A tryptophan sits on a helix of the target, a PD(D/E)XK endonuclease domain-containing protein, with two leucines nearby, a strand alongside and charged residues around the rim. Our binder is a 68-residue minibinder.

The target reads: MTYDPAIVGRYGKLVELWATDRYPLTLDYPVVDELKFDASDEDRRPWDVKGSMVNSVRPTFKFWENQHETLGDADGGYALVWYRAEGREITVVSSWTVRARDLEITNWTNPGEAHHRSHSREAQIPARELHIDN

The starting design reads: MIVEKNKKYGLTLIVDPKTGENTLRLDEPQEPDEDPDLDPEEREMKRRQALAPIYKRFIRKVRKKMAQ

The predicted pose of the binder on its target:
């Protein structure tokens, strides 16, 4: 099943909003080393909020090497949100946080030529491999 | 179900009081007339920032209702 990119972008907005209550994050879009992130924590460290759709064919979280290195250097991290989606709605199934310096990513690959971030490698990690059952 | 809705921004929060499960919905907003001179990226950022206090108020109301 292929989702409309505009609809998927809407899910991302909802995931970010949800995370601002679940975690002490402010959606202030901080810029660090010319990279823009979603939020700041209480110590003003940068955070990215990432969603993964449990009802997609292969749920993954996608990471960019440049962002991952920057977050690690700044001792920031990720809020990872696993959600169901239907139409214009999401329902959060689970979420957890991880500091970038504590998340080892080893499967960096070069993206396609048409990608706007042609200078950064990417990695997709199956969501279940990152899931921490709380 | 506890439901909170803002028609102007198209945001709805639905909470199942038995499970605490949150469902969020985002409909098409009423067209904002604020500032057509903003570039698309700045406009989107301002829109997302406007949603945050609305969502926080929804959560406050839900928590109050669940505490009864």
């Amino acid at each position: 099943m292929t989702y409309d990119p505009a609809i998927v972008g809407r899910y991302g907005k909802l995931v970010e909003l949800w995370a601002t209550d679940r975690y002490p994050l402010t959606l202030d879009y901080p810029v660090v080393d010319e990279l823009k992130f979603d939020a700041s924590d209480e110590d003003r460290r940068p955070w990215d909020v990432k969603g993964s759709m449990v009802n997609s064919v292969r749920p993954t979280f996608k990471f960019w090497e440049n962002q991952h290195e920057t977050l690690g250097d700044a001792d920031g991290g990720y809020a990872l949100v696993w959600y169901r989606a239907e139409g214009r709605e999401i329902t959060v199934v689970s979420s957890w946080t991880v500091r970038a310096r504590d998340l080892e990513i080893t499967n960096w690959t070069n993206p396609g030529e048409a990608h706007h971030r042609s200078h950064s490698r990417e990695a997709q990690i199956p969501a279940r491999e990152l899931h921490i059952d709380n | 179900m506890i439901v909170e809705k803002n028609k102007k921004y198209g945001l709805t929060l639905i909470v199942d009081p038995k499970t605490g499960e949150n469902t969020l919905r985002l409909d098409e907003p009423q067209e904002p007339d604020e500032d057509p001179d903003l570039d698309p990226e700045e406009r989107e950022m301002k829109r997302r920032q406007a949603l945050a206090p609305i969502y926080k108020r929804f959560i406050r109301k839900v928590r109050k209702k669940m505490a009864q």

Every structure here is computed, and every verdict on binding comes from a predicted interface rather than a measurement. Each variant is built on the incumbent, the best design so far. Edited positions are always the binder's, and the residues they touch are the target's.

Are L to F at position 24 and E to L at position 44 harmful or helpful to the complex? The leucine rests on target L14 and W18, and the glutamate pairs with K13. Very harmful, in the prediction. No reliable binding mode emerges, so crowding by the ring and the lost charge pair both remain suspects.

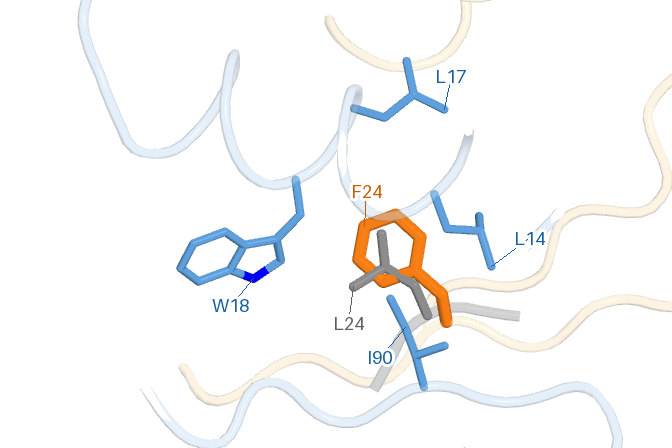
L to F at position 24, old side chain gray and new orange, with target L14, L17, W18 and I90 in blue. Only one of the repeated predictions is pictured each time, with dashes for its possible hydrogen bonds; a bond that most other predictions lack is treated as absent in the text.

Would L to Q at position 26, which lies against R10, K13 and L14, plus M to Y at position 45, against Y29, be a step backward? Yes, predicted binding worsens sharply. The binder cannot be placed with confidence; perhaps a polar amide suits L14 poorly.

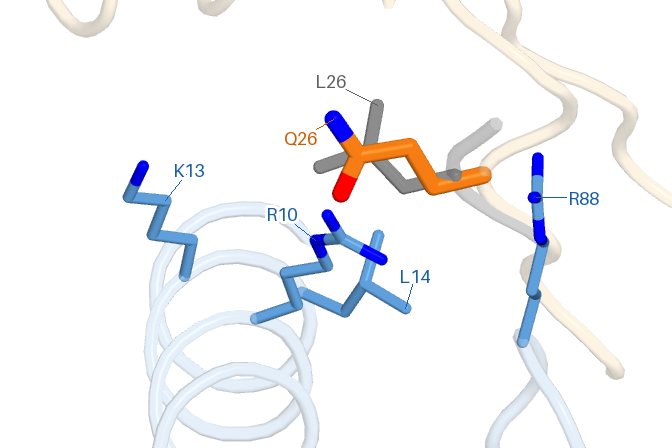
L to Q at position 26, with target R10, K13, L14 and R88.

Is L to H at position 24, over L14 and W18, harmful or helpful alongside K to A at position 56, which hydrogen-bonds to the T20 backbone? Harmful, apparently, in the model. Histidine keeps both neighbors, but the T20 bond goes, as does a backbone bond from binder L26 to R88. Those losses, or histidine's polarity, may be responsible.

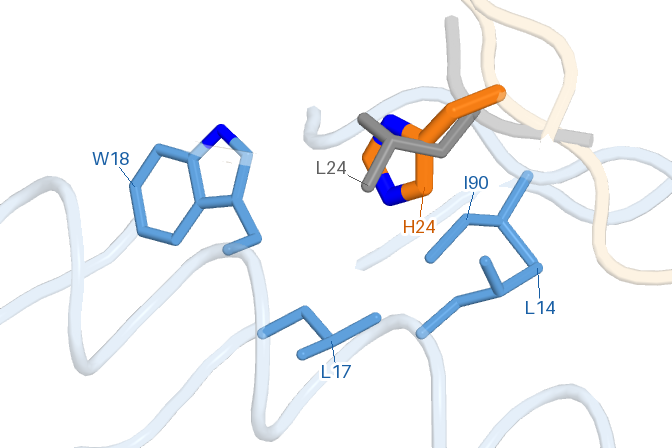
L to H at position 24, with target L14, W18 and I90.

Would T to N at position 23 with Y to I at position 55 count as affinity-maturing? The threonine touches E89 and hydrogen-bonds to T91; the tyrosine covers L17, W18 and D21. No, predicted affinity erodes badly. There is no trustworthy pose, though isoleucine plausibly cannot span what the ring does.

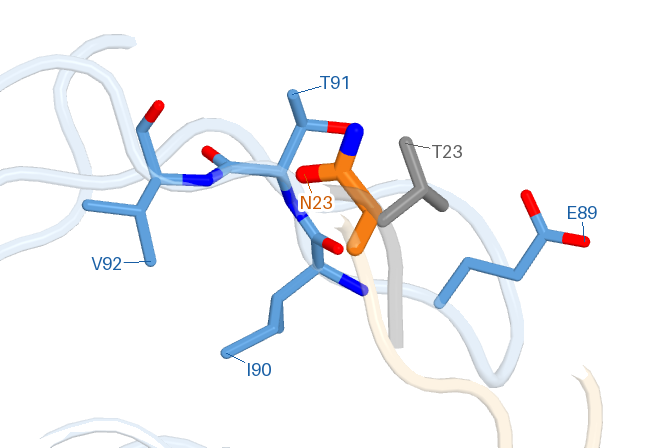
T to N at position 23, laid onto the earlier design's pose, with target E89 through V92.

True or false: E to L at position 44, the partner of K13, with A to R at position 52, which grazes L17, would outperform the incumbent? False, it is predicted to fall far short. The K13 salt bridge disappears, and arginine only skims L17, T26 and L27. Both variants with leucine at 44 fare badly, suggesting the acid matters, though neither isolates it.

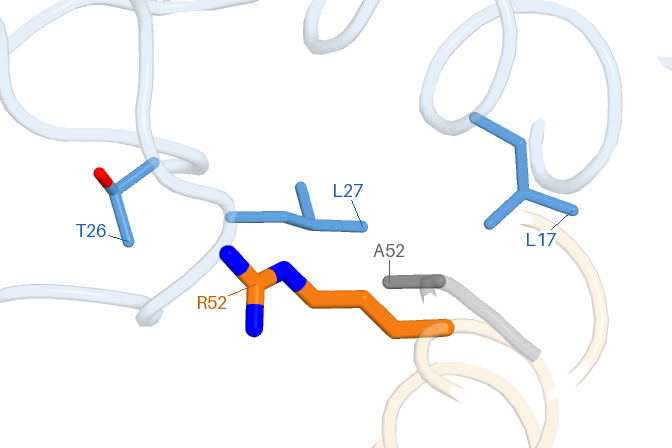
A to R at position 52, with target L17, T26 and L27.

Do N to Q at position 22, only loosely near W18 and V92, and E to D at position 44, paired with K13, harm or help the complex? They help, by prediction, and both enter the incumbent. Glutamine settles on W18 and its backbone hydrogen-bonds to V92, while aspartate keeps the salt bridge. Longer pairing between the two proteins' strands is a likely reason.

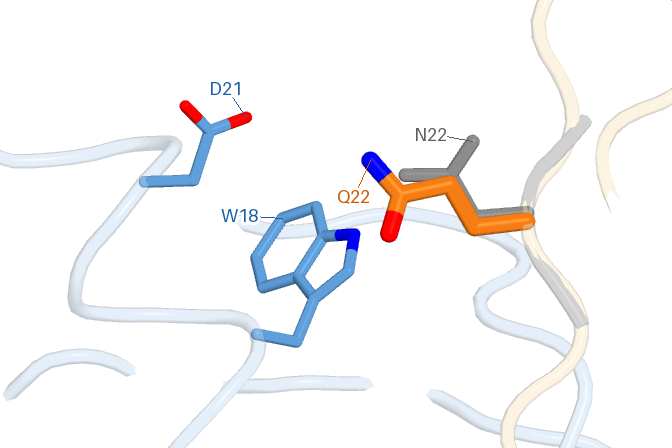
N to Q at position 22, with target W18 and D21.

Would Q to V at position 22, now engaging W18 and V92, with D to E at position 44, bridging to K13, be a step backward? No, the prediction is more like standing still, and the incumbent stays. All these contacts survive, so they seem to need neither glutamine nor the shorter acid specifically.

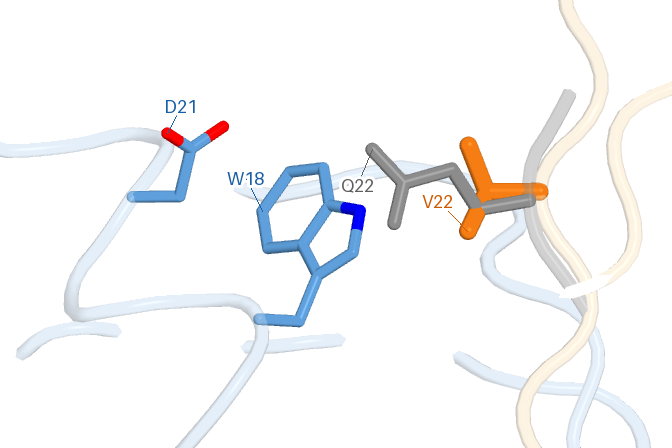
Q to V at position 22, with target W18 and D21.

Are M to F at position 45, resting on Y29, and A to V at position 52, scarcely reaching L17, harmful or helpful? Helpful, apparently: predicted binding improves and both are carried forward. Phenylalanine meets Y29 and K36, and valine meets L17 and L27. Added nonpolar surface probably seats the binder's helix more snugly.

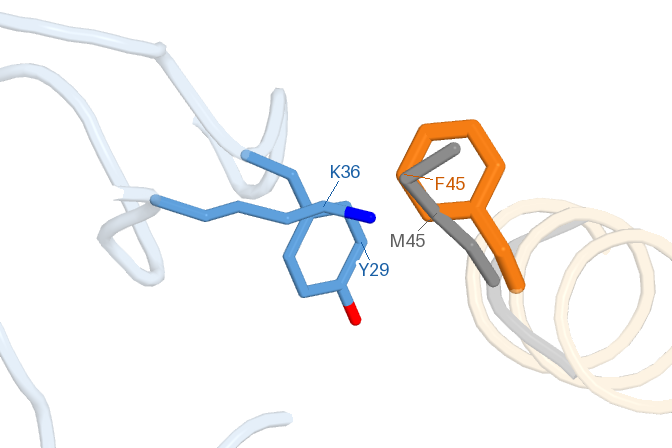
M to F at position 45, with target Y29 and K36.

Would E to Q at position 21, against T91, and E to D at position 28, paired with R10, mature affinity? No, computed affinity stays flat, and neither is kept. Glutamine adds a hydrogen bond to the V92 backbone and aspartate a salt bridge to R88, so extra polar contacts need not bring a gain.

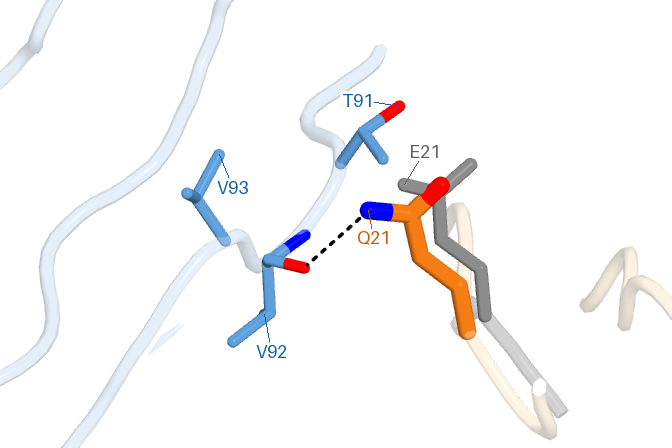
E to Q at position 21, with target T91, V92 and V93.

True or false: L to A at position 24, on L14 and W18, with L to F at position 26, on K13 and L14, would beat the incumbent? False, it is expected to do far worse. Phenylalanine reaches I7, R10 and Y11 but leaves K13, and alanine loses W18. Both backbone bonds persist, suggesting that strand pairing also needs well-fitted side chains.

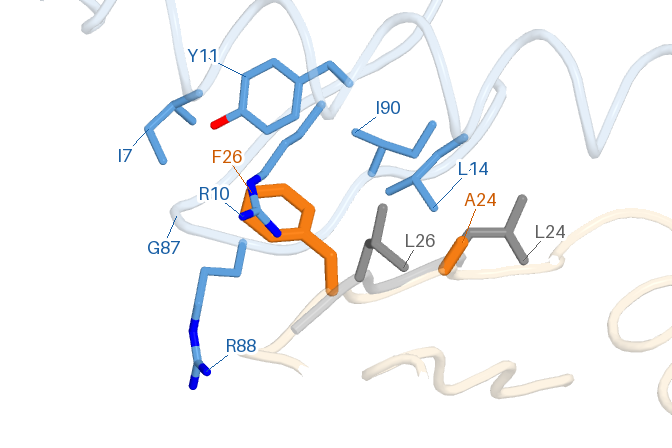
L to F at position 26 and L to A at position 24, with target I7, R10, Y11, L14, R88 and I90.

Are L to Y at position 11, touching L17, and R to H at position 63, bridging to D21, harmful or helpful to the complex? Severely harmful, the model says. Without a dependable pose, we can only suspect that tyrosine is too bulky or that mostly neutral histidine serves D21 poorly.

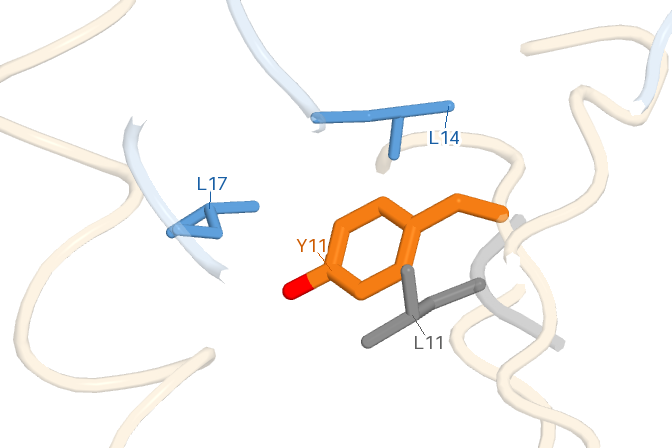
L to Y at position 11, with target L14 and L17.

Would E to D at position 28, the partner of R10, with F to H at position 58, which has no lasting target contact, set this binder back? No, predicted binding stands still, as does the incumbent. Aspartate again adds R88 without evident benefit, and histidine stays off the interface.

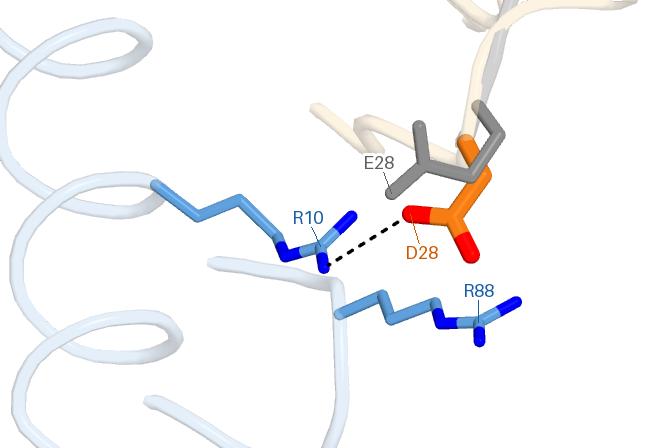
E to D at position 28, with target R10 and R88.

Are V to A at position 52, nestled against L17 and L27, and I to R at position 59, against D21, harmful or helpful? Very harmful, apparently, to modelled binding. Arginine gains a salt bridge to D21, but alanine loses L27 and nearly lets go of L17. The lost packing may outweigh the new charge pair.

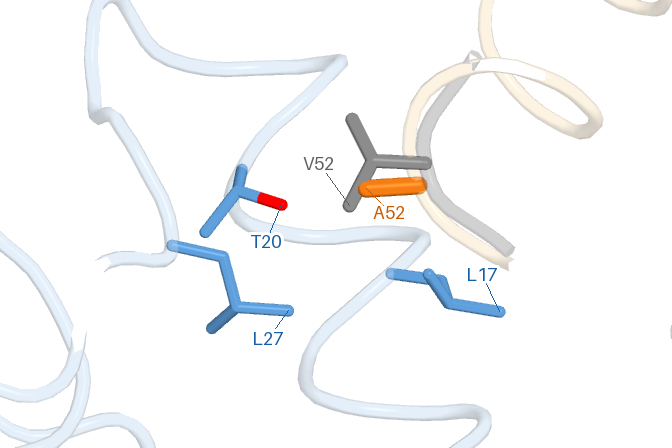
V to A at position 52, with target L17, T20 and L27.

Would R to E at position 25 and R to M at position 48 be affinity-maturing? The first arginine pairs with E89 beside R88; the second pairs with E16 and lies on K13 and Y29. No, predicted affinity is level, and the incumbent holds. Glutamate trades one like-charged neighbor for another, and methionine's contact with K13 and L17 may offset the lost salt bridges.

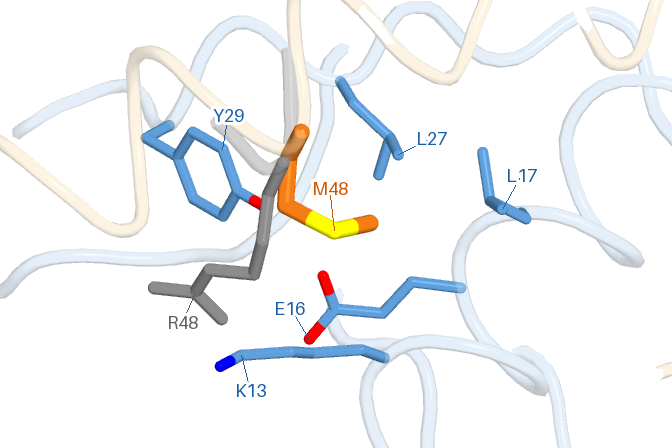
R to M at position 48, with target K13, E16, L17 and Y29.

True or false: F to M at position 45, on Y29 and K36, with I to K at position 59, on D21, would outperform the incumbent? False, they tie in the prediction, so nothing changes. Methionine keeps both neighbors, and lysine bridges to D21 while binder R63 lets go. This hints that valine 52 contributes more than phenylalanine 45 to their earlier joint gain.

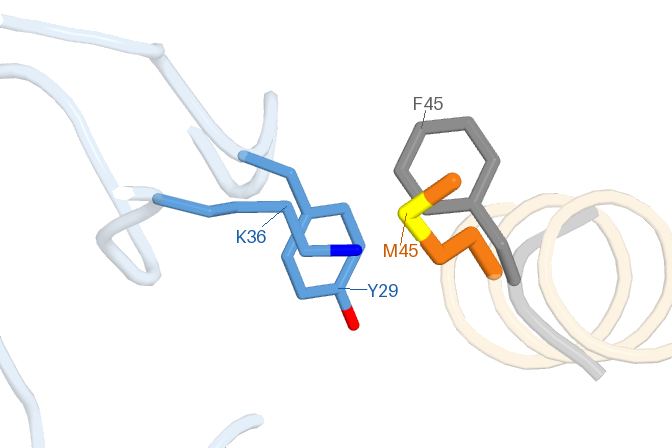
F to M at position 45, with target Y29 and K36.

Do Y to S at position 55, spanning L17, W18 and D21, and K to H at position 56, bonded to T20, harm or help the complex? They harm it greatly, by prediction. No convincing pose remains. Both variants lacking this tyrosine do very poorly, which implicates the ring, though each carries a second edit.

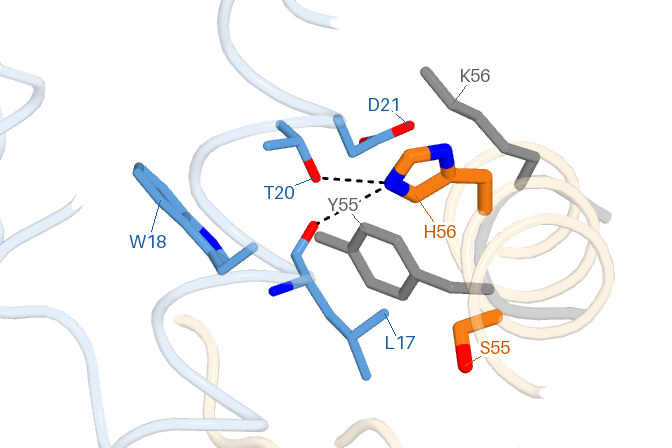
K to H at position 56 and Y to S at position 55, with target L17, W18, T20 and D21.

Would D to E at position 44, paired with K13, and Q to Y at position 49, brushing L27, D28 and Y29, be a step backward? Yes, predicted binding worsens. The salt bridge stays and tyrosine leans on Y29, so the contacts do not explain the decline.

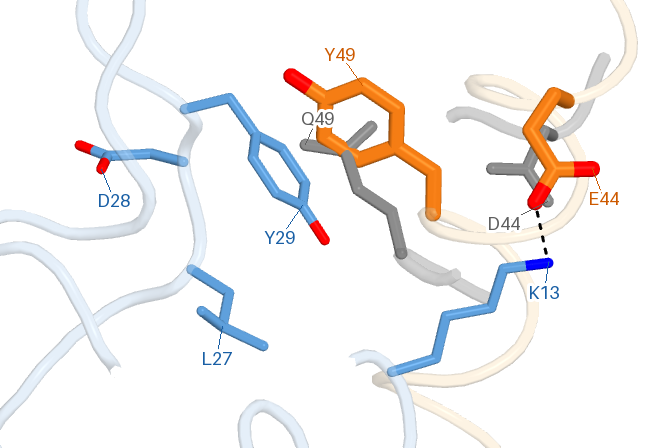
Q to Y at position 49 and D to E at position 44, with target K13, L27, D28 and Y29.

Are I to R at position 14, just within reach of E89, and E to Q at position 28, paired with R10, harmful or helpful? Neither, apparently: computed binding is similar, and the edits are not kept. A salt bridge to E89 appears as the one to R10 goes, perhaps an even trade.

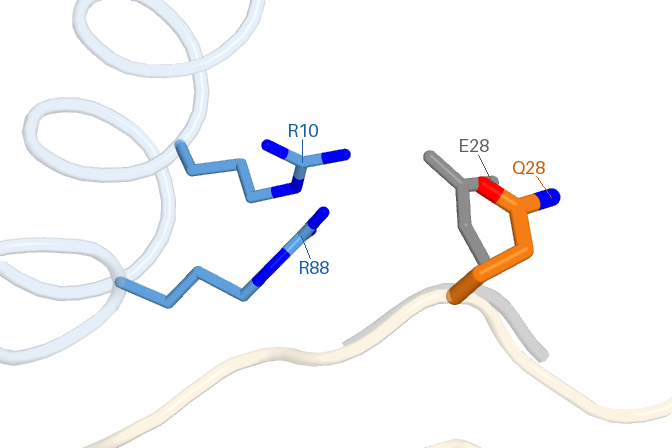
E to Q at position 28, with target R10 and R88.

The best design overall carries N to Q at position 22, E to D at position 44, M to F at position 45 and A to V at position 52. Its interface is confidently modelled, and it is predicted to bind far better than the start.

It reads: MIVEKNKKYGLTLIVDPKTGEQTLRLDEPQEPDEDPDLDPEERDFKRRQALVPIYKRFIRKVRKKMAQ

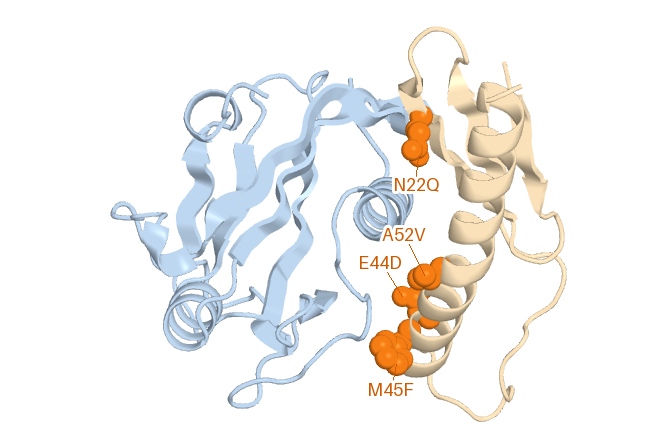
The final complex, target pale blue and binder pale orange, with side chains that differ from the start as orange spheres.

What, then, does this target want? The predictions favor a binder strand whose positions 22, 24 and 26 pair backbone to backbone with target V92, I90 and R88. They favor glutamine or valine at 22, against W18, and leucines at 24 and 26, over L14. Along the binder's helix they favor an acid at 44 for K13, phenylalanine or methionine at 45 for Y29, valine at 52 for L17 and L27, and tyrosine at 55 across L17 and W18.

Because edits come in pairs, individual blame is an inference. Still, the predictions argue against resizing those leucines or making them polar, removing the acid at 44, shrinking 52 or 55, or placing tyrosine at 11 or 49. Extra salt bridges around the rim bring no predicted gain, so the advice is to fit the nonpolar patch first and preserve the strand pairing beside it.